Nanobody variants against an archaeal alpha-D-phosphohexomutase C-terminal domain

The target was an alpha-D-phosphohexomutase C-terminal domain-containing protein from a Candidatus Bathyarchaeota archaeon.

Target sequence: MDPKLLSEGLEKIVGKNSTTDSTYGLRVSSEDSWVLVRESGTEPVLRVTAESKRPSVAGRIVKDTLALISRVLKGRT

Starting nanobody, numbered sequentially along the chain: EVQLVESGGGLVQAGGSLRLSCVASGITASLLFMAWYRQPPGNERDWVATILGSITRNADSVKGRFTVSRDNAKNTLYLQMNSLEPEDTATYYCWDFFRAIWGQGTLVTVSS

The two are predicted to dock like this:
Amino acid sequence: MDPKLLSEGLEKIVGKNSTTDSTYGLRVSSEDSWVLVRESGTEPVLRVTAESKRPSVAGRIVKDTLALISRVLKGRT
Amino acid sequence: EVQLVESGGGLVQAGGSLRLSCVASGITASLLFMAWYRQPPGNERDWVATILGSITRNADSVKGRFTVSRDNAKNTLYLQMNSLEPEDTATYYCWDFFRAIWGQGTLVTVSS
């Protein structure tokens, strides 16, 4: 399992020129879009949140991020 | 800045047990998505176990023998290693998926 799969995958999902902030979970941001992966405050579960100037893009980011996390956890490419 | 520091390594007889700790310093965020890796002498670093929230997954070579756990109040990740074999001899590292950082490693030597 490549240890960088999560961070590199999120950068591809959010797009070029993205920046990463790990202070509050894992946040990857571009000019138009962002995704945040964090722990829920009251339960040991994952929360994925995304926003974009285009609503359909935000939905795609959430879907692709959940698929990425599943692959990283299962140890697949 | 964030640092991960492993401890608890040492010399142990085959069949024995050892618990490794990985303490995160310089942060207040949880250790939500973490892993253990190991590097046997003369070999590449291999994945051992992953924890995401309450979900854990182990490599086949350690399944049933190693257990990963986390104590968020202490910012500490644990690796409980039971039924140790000489092939488990390695330097053990913790990895933080969110921060993309390694610990310094702790050496485990299992004698036959």

All structures and effects described here came from computational prediction, and none was measured.

Variant 1. The edit was F98N, in CDR3 of the starting design, which served as the first reference. F98 had rested against target L6, G25, L26 and V37, a mostly nonpolar patch spanning helix, loop and strand residues. Once F98N was made, the predicted interaction with the target was severely undermined. The nanobody could no longer be placed reliably, probably because a small polar amide was a poor substitute for a ring on this greasy surface. The edit was dropped.

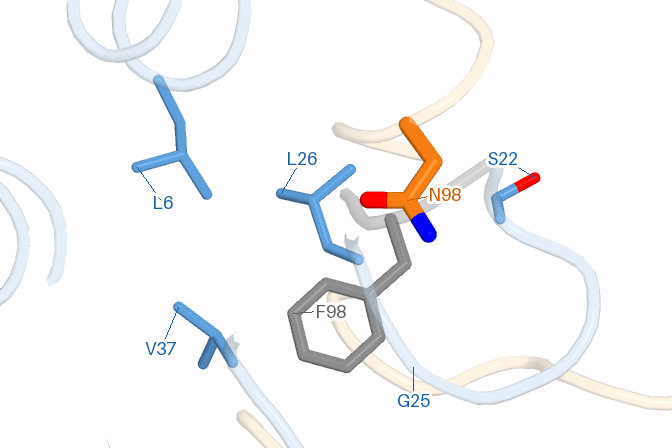
F98N beside target L6, S22, G25, L26 and V37, with the old side chain in gray, the new one in orange and target residues in blue. In every panel, a dashed line is a polar contact in that particular model; the description keeps to bonds found in a majority of the models.

Variant 2. R99L changed the next CDR3 position, where the arginine had only grazed target S22, in a loop. The edit was predicted to be highly unfavorable for binding, and the reference stayed. No dependable binding arrangement emerged. So faint an original contact did not explain the loss, although the positive charge or long polar side chain may have mattered.

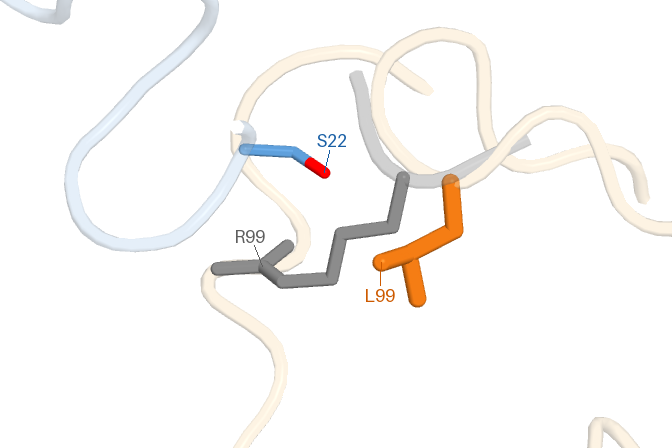
R99L next to target S22.

Variant 3. W95F and R99Y were made together in CDR3. W95 had lain against target P3 and hydrogen-bonded to its backbone, while R99 had brushed target S22. The modelled hold on the target became much looser, and neither edit was kept. The nanobody's position was uncertain. Phenylalanine lacks the indole NH that lets tryptophan donate a hydrogen bond, but replacing R99 alone had already been costly, so the share due to W95F was unknown.

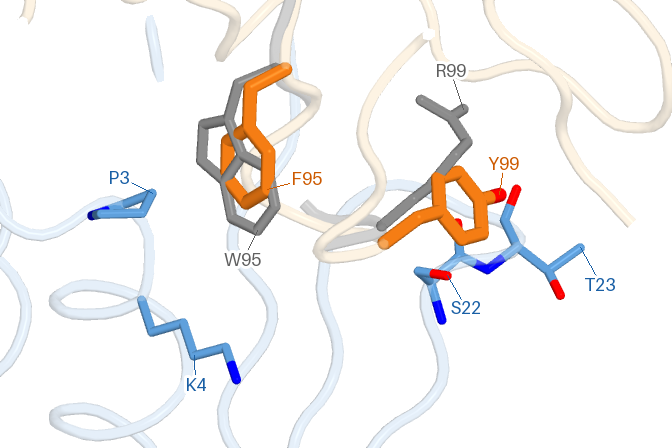
W95F and R99Y, laid onto the reference pose, with target P3, K4, S22 and T23.

Variant 4. L31N and L32K altered neighboring CDR1 positions. L31 had made no consistent contact, and L32 had leaned on the target's strand residues R38, E39 and L46. The expected effect on affinity was beneficial, and this variant became the reference. N31 lightly touched target E39, and K32 lay along E39 and V45. Elsewhere, binder F33 picked up target L46 and binder F97 lost target L6. A lysine plausibly suited a spot between an acid and a valine, since it combines a positive tip with a nonpolar stem, while L31N removed a hydrophobic side chain that had no steady partner. The two contributions could not be separated.

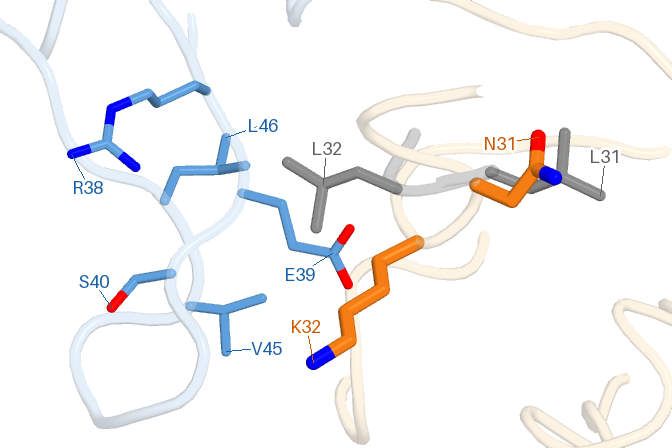
L31N and L32K with target R38, E39, S40, V45 and L46.

Variant 5. F97Y and F98L changed the middle of CDR3. In the reference, F97 had touched target M1 and V72, and F98 had covered target L6, G25, L26, V37, R38 and L46. With these edits, the predicted interaction was greatly strengthened, and both were carried into a new reference. Y97 kept the V72 contact. L98 sat against target L26, V37, R38 and E39, and its backbone hydrogen-bonded to target S22. Binder R99 now formed a salt bridge with target E39, although binder D96 also came close to that like charge. A smaller, still hydrophobic residue at 98 may have let the loop settle against the strands and bring R99 to its partner, but neither edit was tested alone.

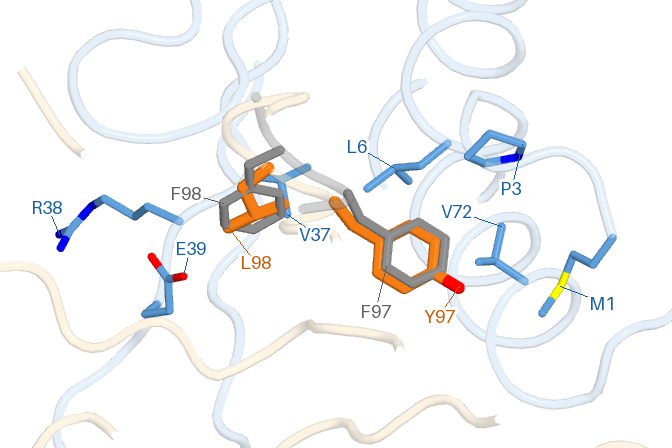
F97Y and F98L with target M1, P3, L6, V37, R38, E39 and V72.

Variant 6. This variant combined R57D in CDR2 with Y97G in CDR3. R57 had touched target K74 and hydrogen-bonded to its backbone, and Y97 had rested on V72 in a target helix. The pair was predicted to be very unfavorable for binding and was discarded. The complex had no well-defined arrangement. Aspartate could not donate the arginine's hydrogen bond, and glycine both removed a ring and made the loop more flexible, so either edit could have been responsible.

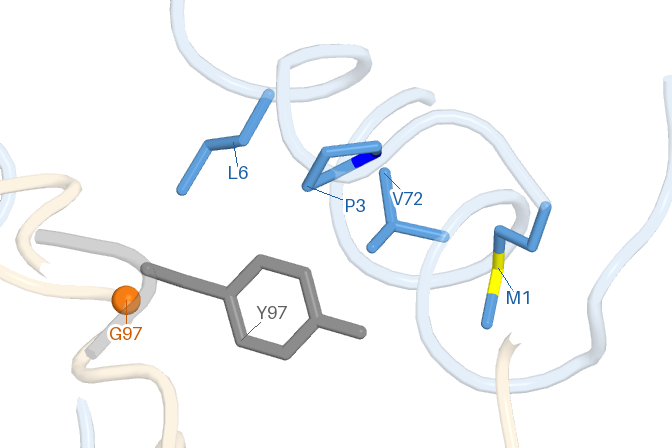
Y97G, laid onto the reference pose, with target M1, P3, L6 and V72.

Variant 7. K32G was paired with L98F. K32 had lain along target E39 and V45, with hydrogen bonds from its own backbone to E39 and to the backbone of target S40. L98 had contacted target L26, V37, R38 and E39 and bonded through its backbone to S22. The computed grip on the target was far looser, so the reference stood. G32 retained only the backbone bond to E39. F98 reached target L6 and G25 but gave up E39 and the S22 bond. Binder R99 lost its salt bridge, and binder D96 no longer sat near E39. The ring may have shifted CDR3 while glycine stripped side-chain support from CDR1.

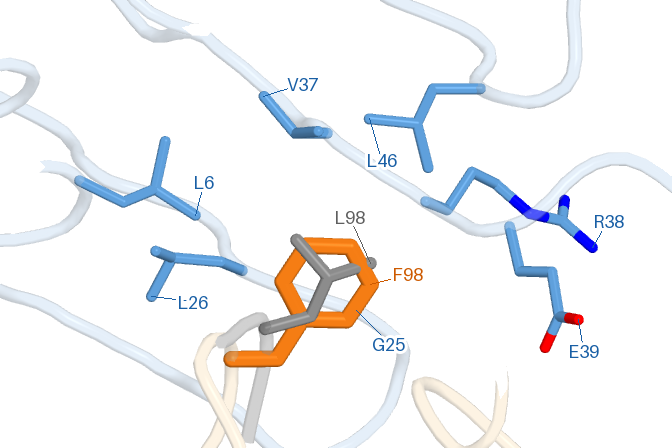
L98F with target L6, G25, L26, V37, R38, E39 and L46.

Variant 8. W95F was combined with L98V. W95 had held target P3 through packing and a hydrogen bond to its backbone, and L98 had lain on target L26 and V37 to E39, with its backbone bond to S22. The expected effect on affinity was strongly detrimental, and both edits were set aside. No trustworthy placement was found. The shorter, beta-branched valine may have fallen short of the strands, and the indole hydrogen bond was again unavailable, but the result did not tell these causes apart.

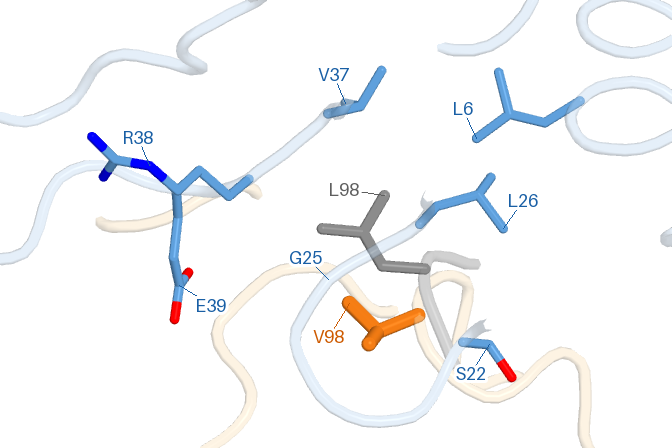
L98V with target L6, S22, G25, L26, V37, R38 and E39.

Variant 9. L98D was made alone, replacing the leucine that had contacted target L26, V37, R38 and E39 and bonded to S22. After this edit, the modelled interaction was greatly weakened, and L98 was retained. The binding geometry became uncertain. Aspartate would have put a negative charge against nonpolar residues and near the acidic E39. Together with the earlier asparagine result, this suggested that the position needed a hydrophobic side chain.

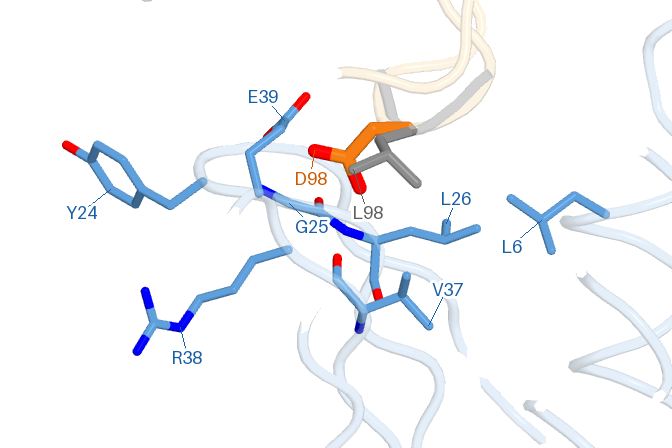
L98D, laid onto the reference pose, with target L6, Y24, G25, L26, V37, R38 and E39.

Variant 10. R99S replaced the arginine that had formed the salt bridge with target E39. The edit was predicted to be highly unfavorable for binding and was not kept. The nanobody had no reliable position on the target. Serine could not supply the charge pairing, and it may have left the repulsion between binder D96 and target E39 uncompensated. The salt bridge was probably only part of the reason, since R99L had also been costly before that bridge appeared.

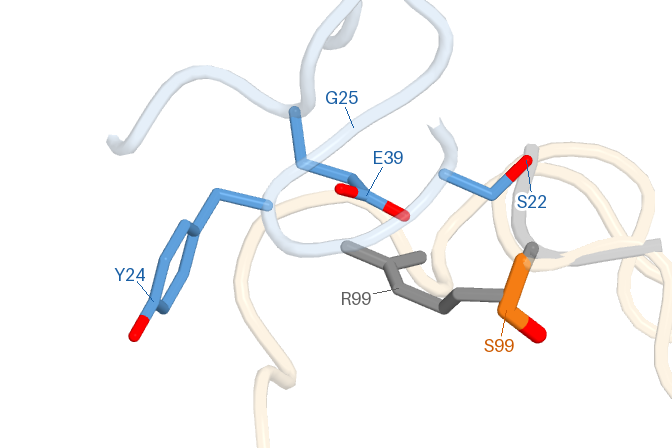
R99S, laid onto the reference pose, with target S22, Y24, G25 and E39.

Variant 11. A100L enlarged a CDR3 residue that had made no lasting contact with the target. The predicted hold became tighter, and the variant took over as the reference. L100 reached target S7, S22 and L26, where a helix, a loop and a strand came together. The backbone hydrogen bond to target S22 passed from binder L98 to binder R99. Leucine probably helped by covering surface that alanine was too short to reach, extending the nonpolar contact around target L26.

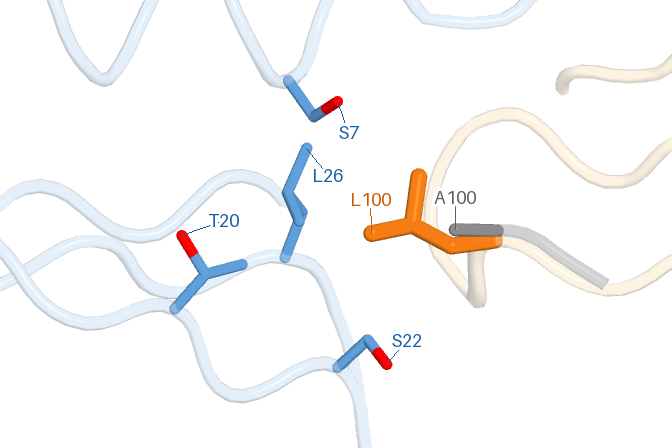
A100L with target S7, T20, S22 and L26.

Variant 12. A59V in CDR2 was made with Y97W in CDR3. A59 had no regular target partner, whereas Y97 had rested on the target's helical residues L6 and V72. The computed effect on affinity was very detrimental, and the reference was unchanged. No convincing complex was obtained. The larger indole may have crowded the space between those residues, though an indirect effect of V59 could not be excluded.

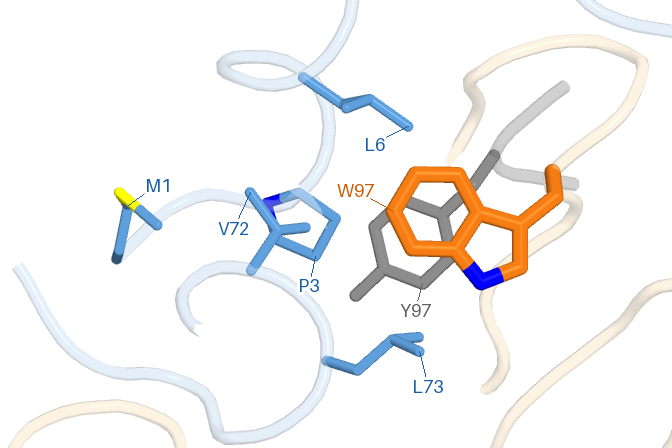
Y97W with target M1, P3, L6, V72 and L73.

Variant 13. L100H replaced the leucine that had touched target S7, S22 and L26. Once it was made, the predicted interaction was substantially undermined, so leucine stayed. H100 touched only S7. Other contacts also disappeared: binder K32 with target V45, binder I55 with target L73, and binder L98 with target L26. The flat, polar imidazole apparently suited the surface around L26 less well than leucine, and the distant losses suggested that the whole nanobody had shifted.

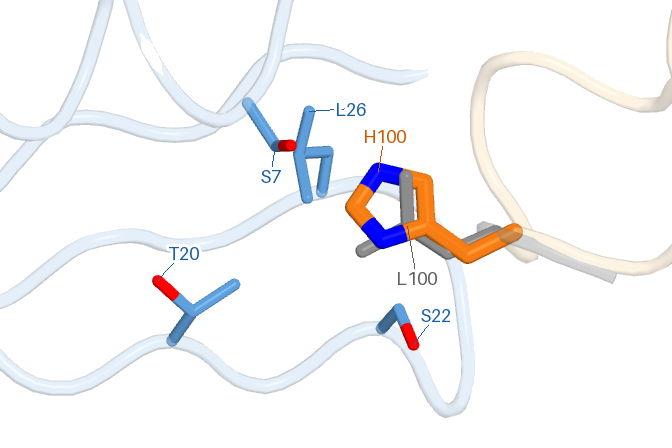
L100H with target S7, T20, S22 and L26.

Variant 14. S30R in CDR1 was combined with L98F. S30 had only skimmed target E39, and L98 had sat against target L26, V37, R38 and E39. The combination was modelled as very unfavorable for binding and was dropped. R30 still only skimmed E39 and formed no salt bridge. F98 added target L6, G25 and L46, binder F33 and R57 engaged target L73, and binder D96 moved away from E39. However, binder K32 lost target V45 and binder I55 lost L73. The ring may have displaced the other loops, although the contacts alone did not account for so large a decline, and R30 may have contributed.

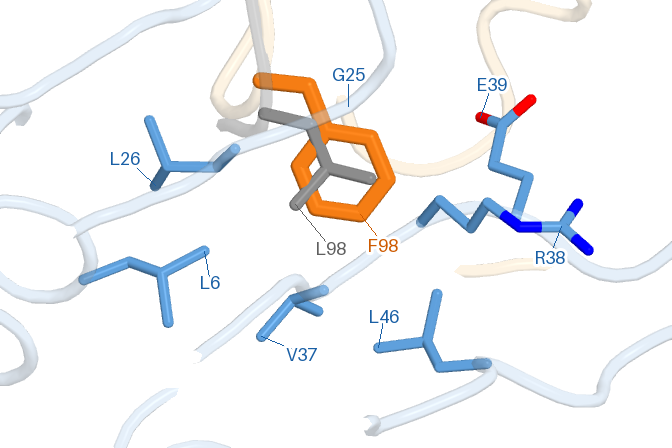
L98F with target L6, G25, L26, V37, R38, E39 and L46.

Variant 15. K32I in CDR1 was paired with G53N in CDR2. K32 had contacted target E39 and V45 and hydrogen-bonded to E39 and S40, while G53 had just brushed target V45. The predicted hold was neither clearly tighter nor looser, and the reference was kept. I32 lay against target E39, V45 and L46 without the lysine's hydrogen bonds. N53 touched target P44 and hydrogen-bonded to its backbone, and binder D96 was no longer close to target E39. Gains and losses may have cancelled. A charge at 32 therefore seemed dispensable, at least alongside N53.

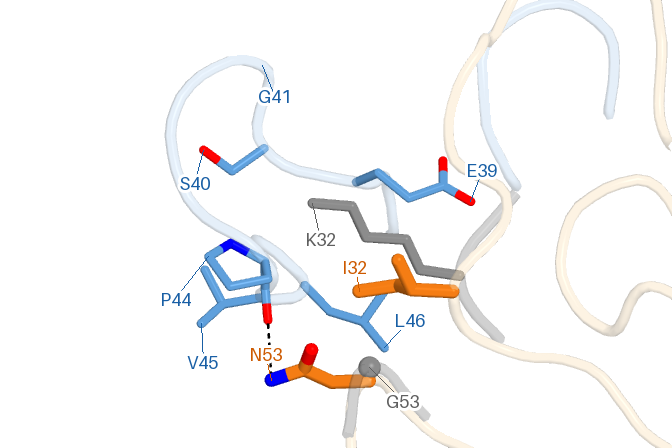
K32I and G53N with target E39, S40, G41, P44, V45 and L46.

Variant 16. Y97W and L98F enlarged adjacent CDR3 side chains. Y97 had touched target L6 and V72, and L98 had touched target L26, V37, R38 and E39. The expected effect on affinity was strongly detrimental, and neither edit went forward. W97 extended to target M1 and P3, while F98 gained L6, G25 and L46 but lost L26. Binder S30 hydrogen-bonded to target E39, binder F33 reached target L73, and binder D96 left the vicinity of E39. As in variant 14, binder K32 and I55 lost their contacts with target V45 and L73. This recurring pattern suggested that extra bulk in CDR3 widened local contact at the expense of the overall fit.

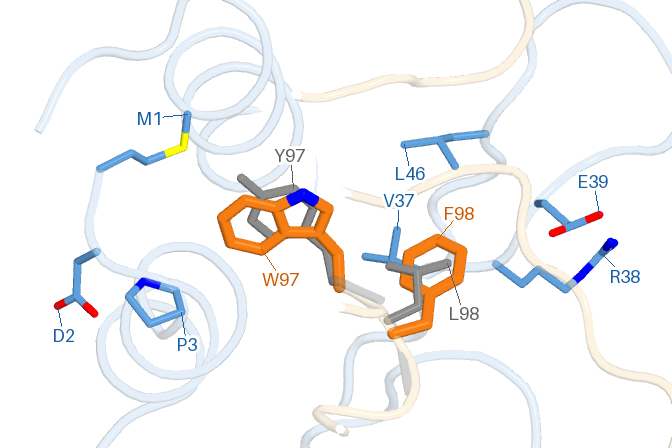
Y97W and L98F with target M1, D2, P3, V37, R38, E39 and L46.

Variant 17. R57Q in CDR2 was combined with L100D in CDR3. R57 had been in marginal contact with target L73, and L100 had covered target S7, S22 and L26. With both edits in place, the modelled interaction was greatly weakened, and they were not adopted. The nanobody's placement was unresolved. A carboxylate beside target L26 was a plausible cause, in line with the histidine result, but the effect of R57Q was not isolated.

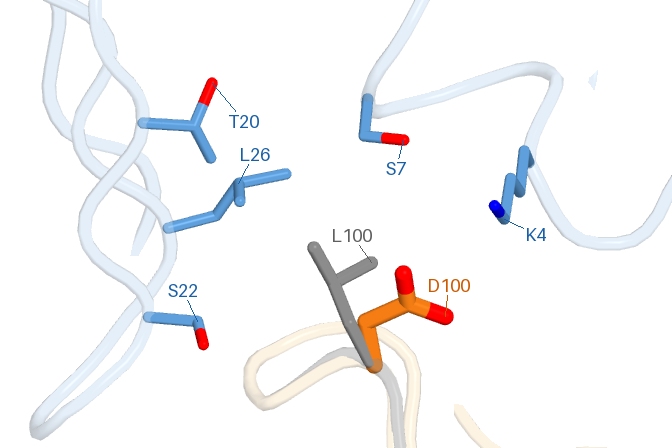
L100D, laid onto the reference pose, with target K4, S7, T20, S22 and L26.

The best design overall was variant 11, which carried L31N, L32K, F97Y, F98L and A100L. It was predicted to bind far better than the starting nanobody, and its interface was modelled with confidence.

Final sequence: EVQLVESGGGLVQAGGSLRLSCVASGITASNKFMAWYRQPPGNERDWVATILGSITRNADSVKGRFTVSRDNAKNTLYLQMNSLEPEDTATYYCWDYLRLIWGQGTLVTVSS

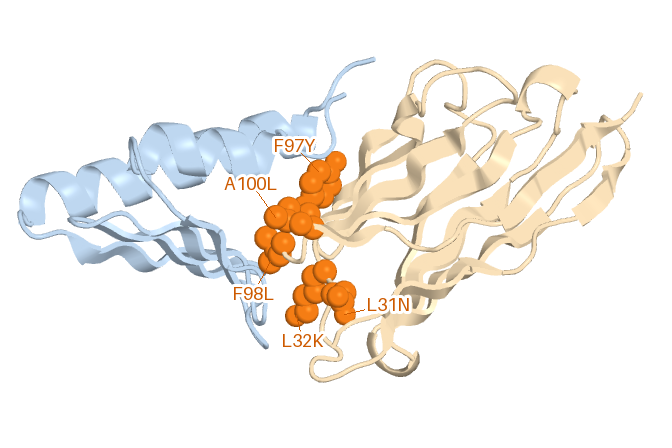
The whole final complex, with the target in pale blue, the nanobody in pale orange and the side chains that differ from the start as orange spheres.

The predictions favored a binder whose CDR3 fitted closely over the target's nonpolar patch and paired a charge with target E39. Binder position 98 needed a hydrophobic side chain against target L26 and V37, with leucine in the best designs. Leucine was also preferred at 100, beside target S7, S22 and L26. Position 99 favored arginine, which ended up bridging to E39, and every variant that replaced it fared much worse. Position 97 suited a single aromatic ring against target L6 and V72, with tyrosine in the final design. Binder W95 was best left on target P3, although it was never edited alone.

Around this core, the models favored a substantial side chain at binder position 32 against target E39 and V45, either lysine or, together with N53, isoleucine. Binder F33, L52 and I55 covered the nonpolar surface around target L46, V72 and L73, and framework residues Y37, W47 and W102 met target M1 and P3, but none of these was varied. The clearest things to avoid were polar or acidic side chains at 98 and 100 and the loss of R99. Glycine at 32 or 97, tryptophan at 97, and valine or a return to phenylalanine at 98 also accompanied large predicted losses, though always in combination with another edit.